The binder, a nanobody, covered the C-terminal strand of a bacterial DUF5615 domain-containing protein, along with the loop leading into that strand and parts of the neighbouring helices. This surface offers backbone groups for hydrogen bonding, set among mostly hydrophobic side chains. All the structures and binding effects described here were computed, and none was measured.

Target sequence: MKLLFDQNLSPRLVSRLSDIYPNSSHVFLEGLEQANDQEIWQYSGDNDYIIVTKDSDFNELVVLRGFPPKVIWVRRGNCSTTEIETILRMHQEDIINFCQDQNLGTLTLF

Starting nanobody: EVQLVESGGGVVQPGGSLRLSCAASGFTQTVDVMYWYRQAAGIERELIASISIGGSTYYVDSVKGRFTISRDNSENTMYLQMNSLRAEDTGLYYCAAELYPGPLIEYMYWGQGTLVTVSS

A model of the two together, with the target as the first chain:
Amino acid sequence: MKLLFDQNLSPRLVSRLSDIYPNSSHVFLEGLEQANDQEIWQYSGDNDYIIVTKDSDFNELVVLRGFPPKVIWVRRGNCSTTEIETILRMHQEDIINFCQDQNLGTLTLF
Amino acid sequence: EVQLVESGGGVVQPGGSLRLSCAASGFTQTVDVMYWYRQAAGIERELIASISIGGSTYYVDSVKGRFTISRDNSENTMYLQMNSLRAEDTGLYYCAAELYPGPLIEYMYWGQGTLVTVSS
């Protein structure tokens, strides 16, 4: 599986989580730093990325348009990059199961 | 193993009625909110109705008074009674359900859809 972290998450998550999510990237590393949500959506679907975001906007796109791409919504208030890393580590099995399930398009982590 | 299966779609004349069903199976936990979405050709899916486990309902304005959502929690089945159907109600109707496998995690499950065609 491949995670794509959106612009509101630190690019440092890619290296910090490389032990458990080694094929993941960030929109800045993919040349998408000026892309709007529609462009990120299309790119993610075309390249088999699961979008990881703190905002509801991509979750709404999954609802409106279906999947792929799938979306992981980290629905926490103000969080440090370390807290985001901790959440994604704690839910590794849930994320693996989510990736493999053909009937799931969104996963929300609180 | 977790599935939502829609049924009851078909071809109907304007002014007619259809009753859709969504059967939920393989769920090990209580299903909270269930939804009906529809998608006409060439446009995005539209939420048309929802119902909570407690029976609270929502309808989009275009279906109010014509559509009635209900659920049977003992059978994990949701229904959509559609009356006074119009050509603009034509589309693929999807069931969706929220699942909370733990206190800090939510999944959204989707069915494959059932086709409703309203034509003379």

Numbering is sequential along each chain and follows no antibody scheme. The binder's CDR3 ran alongside the target strand, backbone to backbone, while its framework residues Tyr37, Glu44, Arg45 and Trp110 covered target Val63 to Arg65. Each step was built on and compared with the reference, the best design up to that point.

## Step 1: p.Leu104Val

Binder Leu104 lay against target Phe110, and their backbones shared a hydrogen bond. Think of p.Leu104Val as a predicted downgrade to binding. The variant could not be placed reliably, so it is only a guess that valine's branch, right beside the backbone, disturbed the pairing.

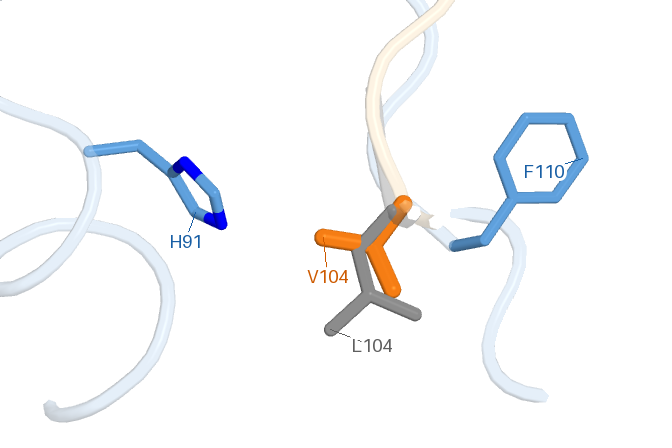
The p.Leu104Val swap, old side chain in gray and new in orange, with target His91 and Phe110 in blue. Each close-up shows one of several predicted models, with close polar atoms joined by dashes; some don't hold up in repeat predictions, and the text doesn't count them.

## Step 2: p.Tyr107Asn

Binder Tyr107 sat against target Phe98, Leu104 and Leu107 and hydrogen-bonded to the backbone of target Asp94. The binder with p.Tyr107Asn was a far weaker predicted hit than the reference. Its placement was uncertain, but small, polar asparagine probably left that hydrophobic patch poorly covered.

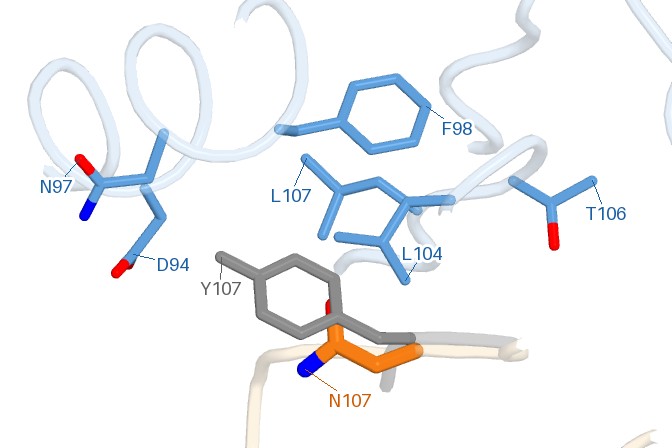
The p.Tyr107Asn variant laid onto the earlier pose, near target Asp94, Phe98, Leu104 and Leu107.

## Step 3: p.Met108Leu

Binder Met108 paired its backbone with that of target Thr106. With p.Met108Leu, the binder was predicted to hold the target less firmly. No trustworthy pose emerged; perhaps flexible methionine fitted where branched leucine could not.

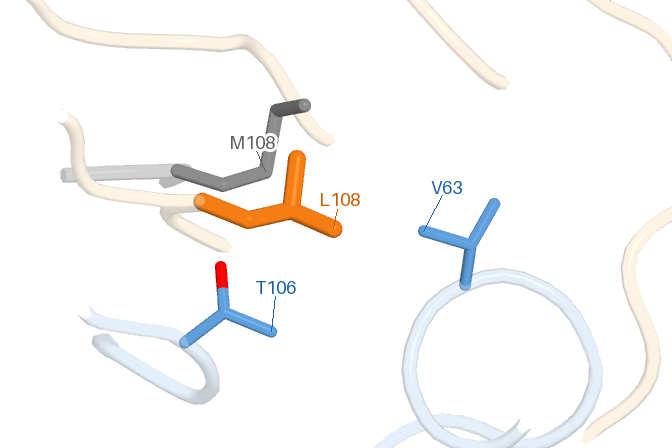
The p.Met108Leu swap beside target Val63 and Thr106.

## Step 4: p.Leu104Ile and p.Tyr109Thr

Binder Leu104 touched target Phe110, while binder Tyr109 rested on target Asn103 and Leu104. It would seem that p.Leu104Ile with p.Tyr109Thr left predicted affinity lower. Both new residues branch at the beta carbon, but the geometry was unreliable and neither swap could be singled out.

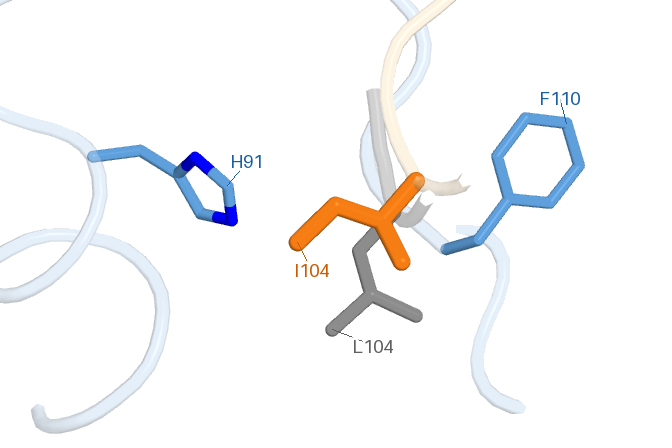
The p.Leu104Ile swap near target His91 and Phe110.

## Step 5: p.Tyr109Asn

This swap removed the binder's aromatic ring from target Asn103 and Leu104. As a variant of the reference, p.Tyr109Asn was a weaker predicted binder. Asparagine reached only target Leu104, suggesting that it was too small to cover the loop. Elsewhere, the binder gained contacts at target Val63 and lost some at target Leu64 and Arg65.

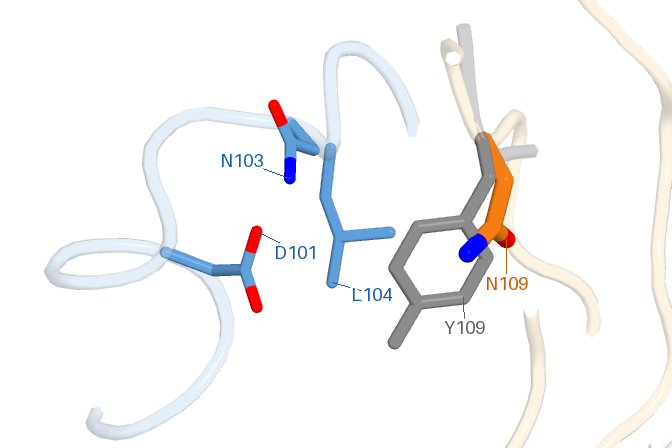
The p.Tyr109Asn swap with target Asp101, Asn103 and Leu104.

## Step 6: p.Leu104Ala and p.Tyr109Gln

The outgoing binder residues were the leucine on target Phe110 and the tyrosine on target Asn103 and Leu104. Together, the swaps amounted to a computed downgrade. Alanine kept only the backbone hydrogen bond, glutamine still touched both loop residues, and binder Glu44 lost its salt bridge to target Arg65. New contacts at target Val63 apparently did not compensate.

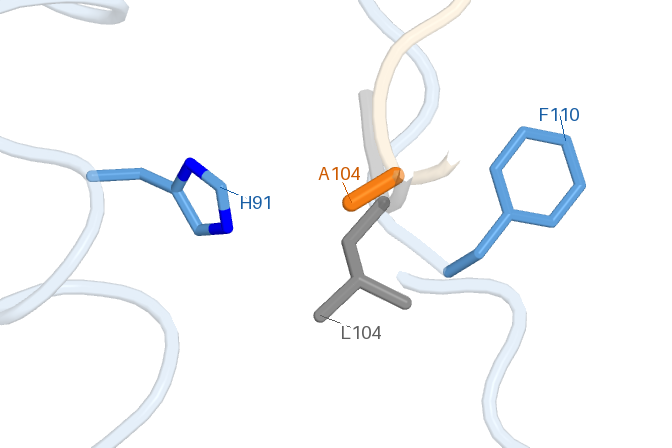
The p.Leu104Ala swap beside target His91 and Phe110.

## Step 7: p.Glu106Leu

Binder Glu106 paired with the backbone of target Thr108 and leaned on target Phe110. The binder with p.Glu106Leu was a far stronger predicted hit and became the reference. Leucine kept both interactions and added packing against target Thr108, although binder Tyr107 lost touch with target Phe98. It probably suited this largely nonpolar spot because it covered it without burying a charge.

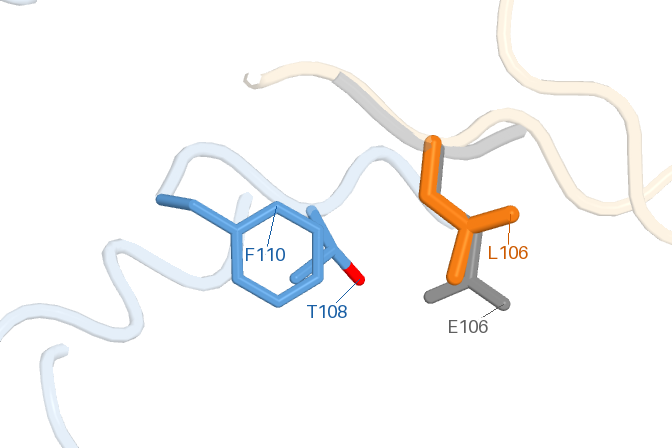
The p.Glu106Leu swap against target Thr108 and Phe110.

## Step 8: p.Tyr107Leu

Binder Tyr107 now touched target Leu104 and Leu107 and still bonded to the backbone of target Asp94. With p.Tyr107Leu, the modelled binder held the target more firmly, and the swap was carried forward. Leucine gave up the hydrogen bond but kept both hydrophobic neighbours, suggesting that nonpolar fit mattered more here.

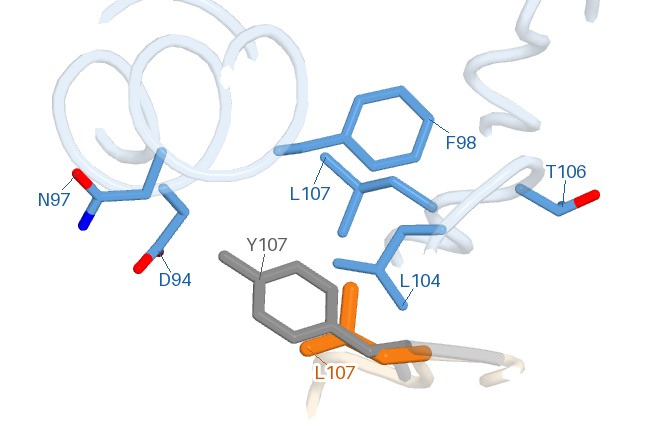
The p.Tyr107Leu swap among target Asp94, Phe98, Leu104 and Leu107.

## Step 9: p.Tyr109Phe

Binder Tyr109, resting on target Leu104, lost only its hydroxyl in this swap. That appeared to leave computed affinity lower. Phenylalanine touched the same target leucine, so the hydroxyl seemed to matter in a way the contacts did not explain.

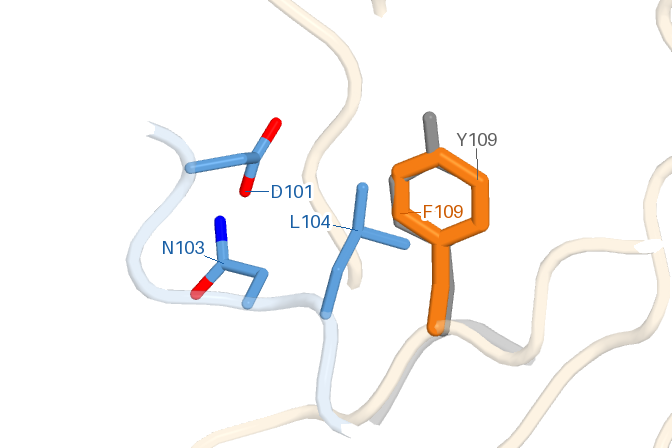
The p.Tyr109Phe swap near target Asp101, Asn103 and Leu104.

## Step 10: p.Leu104Ala

Binder Leu104, still against target Phe110, was trimmed to alanine, this time alone. The variant was predicted to be about as effective a binder as the reference, which stayed unchanged. The backbone hydrogen bond survived while the packing went, so the leucine side chain probably contributed little.

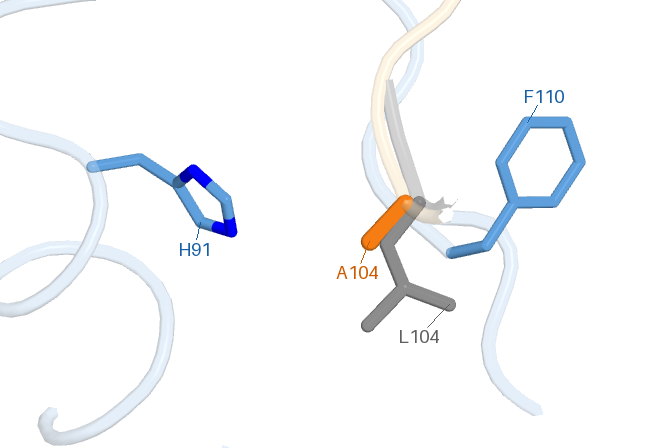
The p.Leu104Ala swap with target His91 and Phe110.

## Step 11: p.Met108Gly

In this reference, binder Met108 only grazed target Asn103 through Thr106. Think of p.Met108Gly as a downgrade to modelled binding. Glycine made backbone hydrogen bonds to target Gly105 and Thr106, and binder Trp110 gained contacts, but binder Glu44 lost its packing on target Leu64 and Arg65. Glycine's flexibility may have made the strand costlier to order.

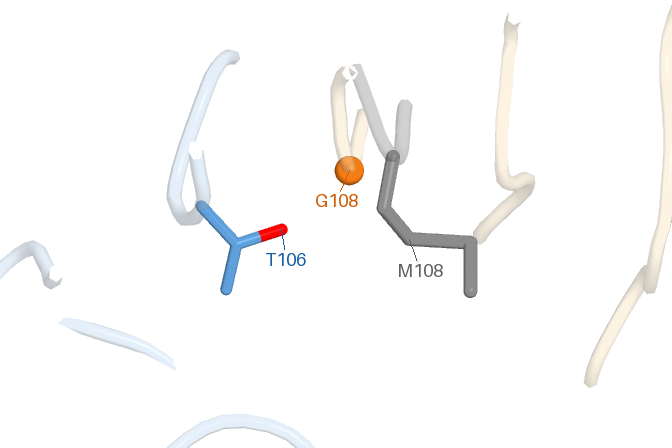
The p.Met108Gly swap beside target Thr106.

## Step 12: p.Leu106Phe

Binder Leu106 covered target Thr108 and Phe110. The binder with p.Leu106Phe came out as a weaker predicted hit. Phenylalanine kept those contacts and the backbone bond, while binder Ile105 traded target His91 for target Leu107. The larger ring may have nudged its neighbour out of place.

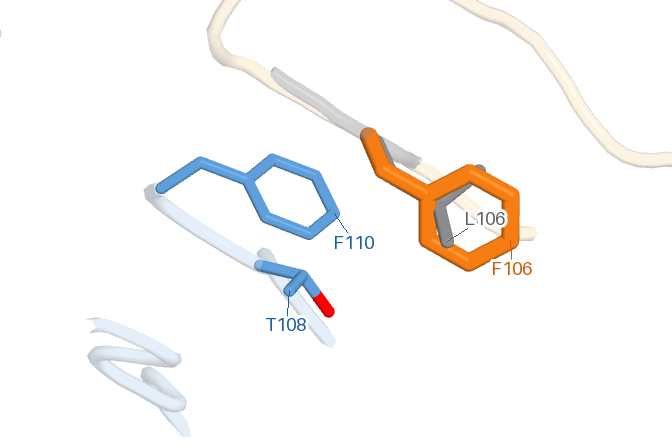
The p.Leu106Phe swap against target Thr108 and Phe110.

## Step 13: p.Pro103Leu and p.Tyr109Arg

Binder Pro103 just brushed target Phe110, and binder Tyr109 lay on target Leu104. With both swaps, the binder was expected to hold the target less firmly. The new leucine found no lasting partner, while arginine touched target Asn103 and Leu104 and formed a salt bridge with target Asp101. Losing proline's rigidity or tyrosine's ring may have outweighed that bridge.

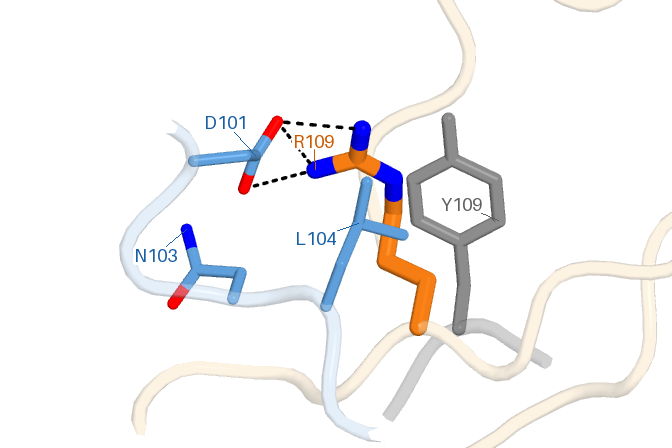
The p.Tyr109Arg swap with target Asp101, Asn103 and Leu104.

## Step 14: p.Leu106Ile and p.Leu107Lys

Binder Leu106 touched target Thr108 and Phe110, and binder Leu107 touched target Leu104 and Leu107. It would seem that the pair of swaps left predicted affinity far lower. Isoleucine kept the backbone bond but stopped packing against target Thr108, and lysine brought a charge to the two target leucines. Either could have been costly.

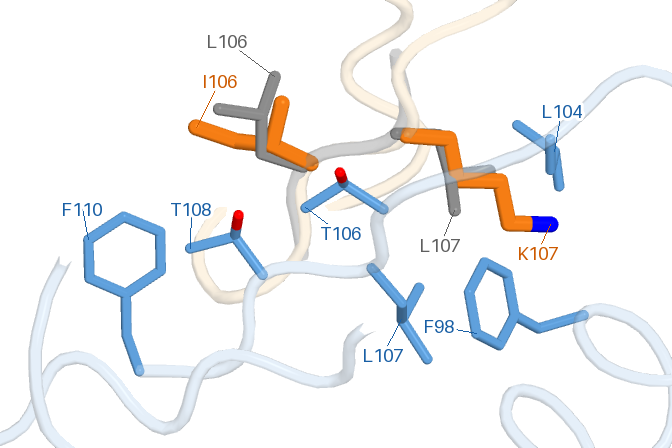
The p.Leu106Ile and p.Leu107Lys swaps near target Leu104, Leu107, Thr108 and Phe110.

## Step 15: p.Tyr100Phe and p.Leu104Tyr

Binder Tyr100 scarcely reached target Phe110, whereas binder Leu104 lay against it. The double variant was computed to bind about as well as the reference and was not kept. The new phenylalanine packed against target Phe110, and the new tyrosine retained only the backbone bond. The two effects may have been small, or may have cancelled.

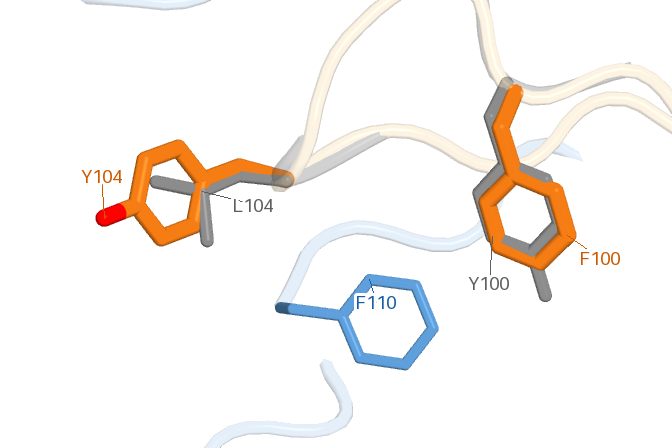
The p.Tyr100Phe and p.Leu104Tyr swaps around target Phe110.

## Step 16: p.Leu107Arg

Binder Leu107 sat against target Leu104 and Leu107. Think of p.Leu107Arg as a large predicted downgrade. Arginine formed a salt bridge with target Asp94 and kept target Leu104, but lost target Leu107. The ion pair was probably poor compensation for putting a charge on a hydrophobic patch.

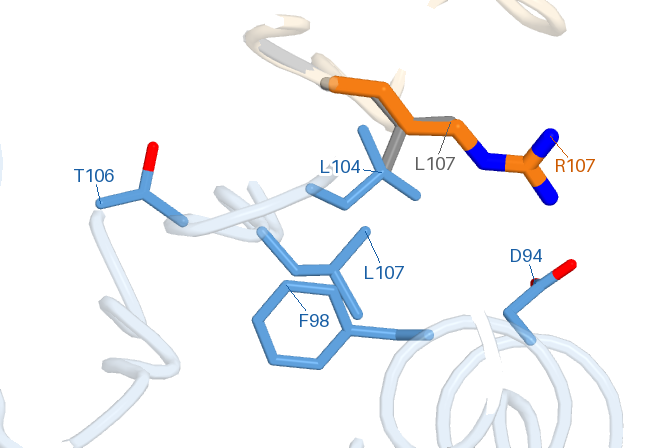
The p.Leu107Arg swap among target Asp94, Phe98, Leu104 and Leu107.

## Step 17: p.Ile105Phe

Binder Ile105 nestled against target His91, Asp94 and Leu109. The binder with p.Ile105Phe was a weaker computed hit than the reference. The ring kept those partners and added target Leu107, while binder Tyr100 replaced binder Leu104 in packing against target Phe110. The extra bulk may have strained the loop.

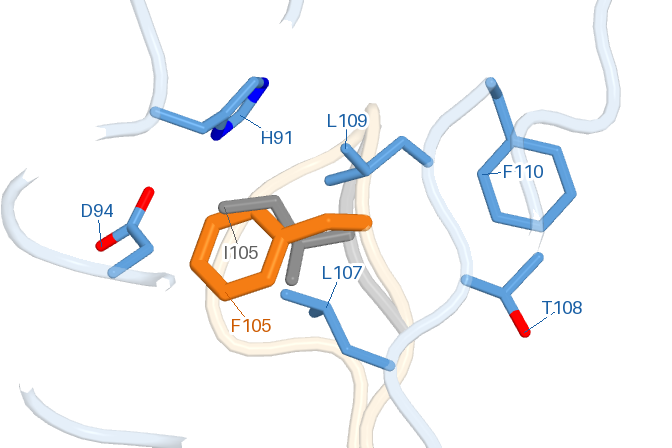
The p.Ile105Phe swap with target His91, Asp94, Leu107 and Leu109.

## Step 18: p.Pro103Val and p.Leu106Ile

Binder Pro103 skimmed target Phe110, and binder Leu106 covered target Thr108 and Phe110. With these swaps, the modelled binder held the target far less firmly. Valine only grazed target His91, and isoleucine again lost the packing against target Thr108. Two large drops cast suspicion on isoleucine, although it was never tried alone.

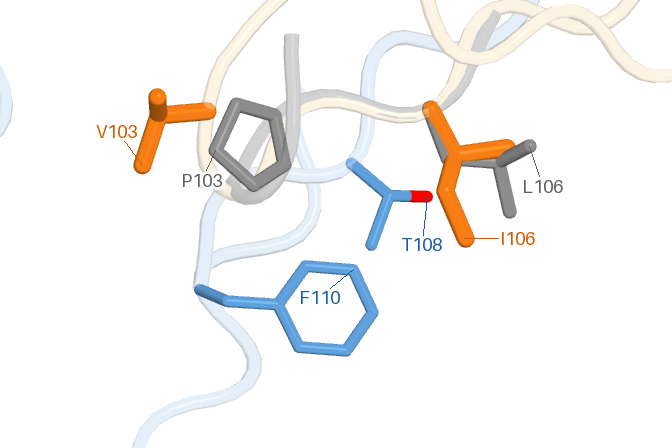
The p.Pro103Val and p.Leu106Ile swaps near target Thr108 and Phe110.

## Step 19: p.Tyr58Asp and p.Leu104Asp

Binder Tyr58, in CDR2, had no persistent target contact, and binder Leu104 rested on target Phe110. Together, the swaps appeared to leave predicted affinity higher, and both were kept. Binder Asp58 also lacked a steady partner, binder Asp104 retained the backbone bond, and binder Tyr100 settled onto target Phe110. That packing or the added negative charge may have helped, but neither swap could be credited alone.

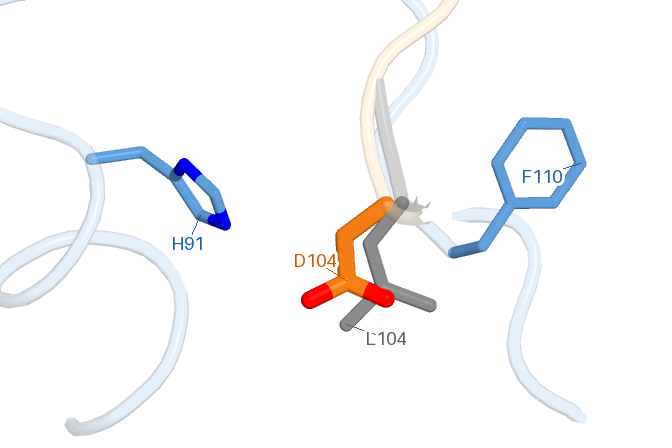
The p.Leu104Asp swap beside target His91 and Phe110.

## What the target favours

The best design carried p.Tyr58Asp, p.Leu104Asp, p.Glu106Leu and p.Tyr107Leu. It ranked far above the start in predicted binding, and its interface was modelled with confidence.

Final nanobody: EVQLVESGGGVVQPGGSLRLSCAASGFTQTVDVMYWYRQAAGIERELIASISIGGSTDYVDSVKGRFTISRDNSENTMYLQMNSLRAEDTGLYYCAAELYPGPDILLMYWGQGTLVTVSS

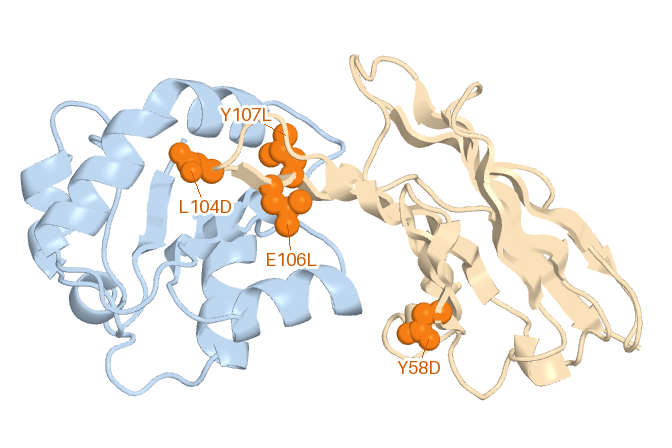
The final complex, with the target pale blue, the binder pale orange and the side chains that differ from the start as orange spheres.

The predictions favoured a CDR3 that paired with the target's terminal strand and laid medium-sized hydrophobic side chains over it. Leucine did best at binder position 106, on target Thr108 and Phe110, and at binder position 107, on target Leu104 and Leu107. Binder Ile105, Met108 and Tyr109 outranked every replacement tried, while the unaltered framework covered target Val63 to Arg65.

Binder position 104 seemed to need mainly its backbone hydrogen bond: it tolerated alanine and, alongside other swaps, tyrosine or aspartate, although valine fared worse. Elsewhere on the binder, the predictions argued against charged or small polar residues at 107, phenylalanine at 105 or 106, glutamate and possibly isoleucine at 106, and trading a well-fitted side chain for a salt bridge or extra hydrogen bonds.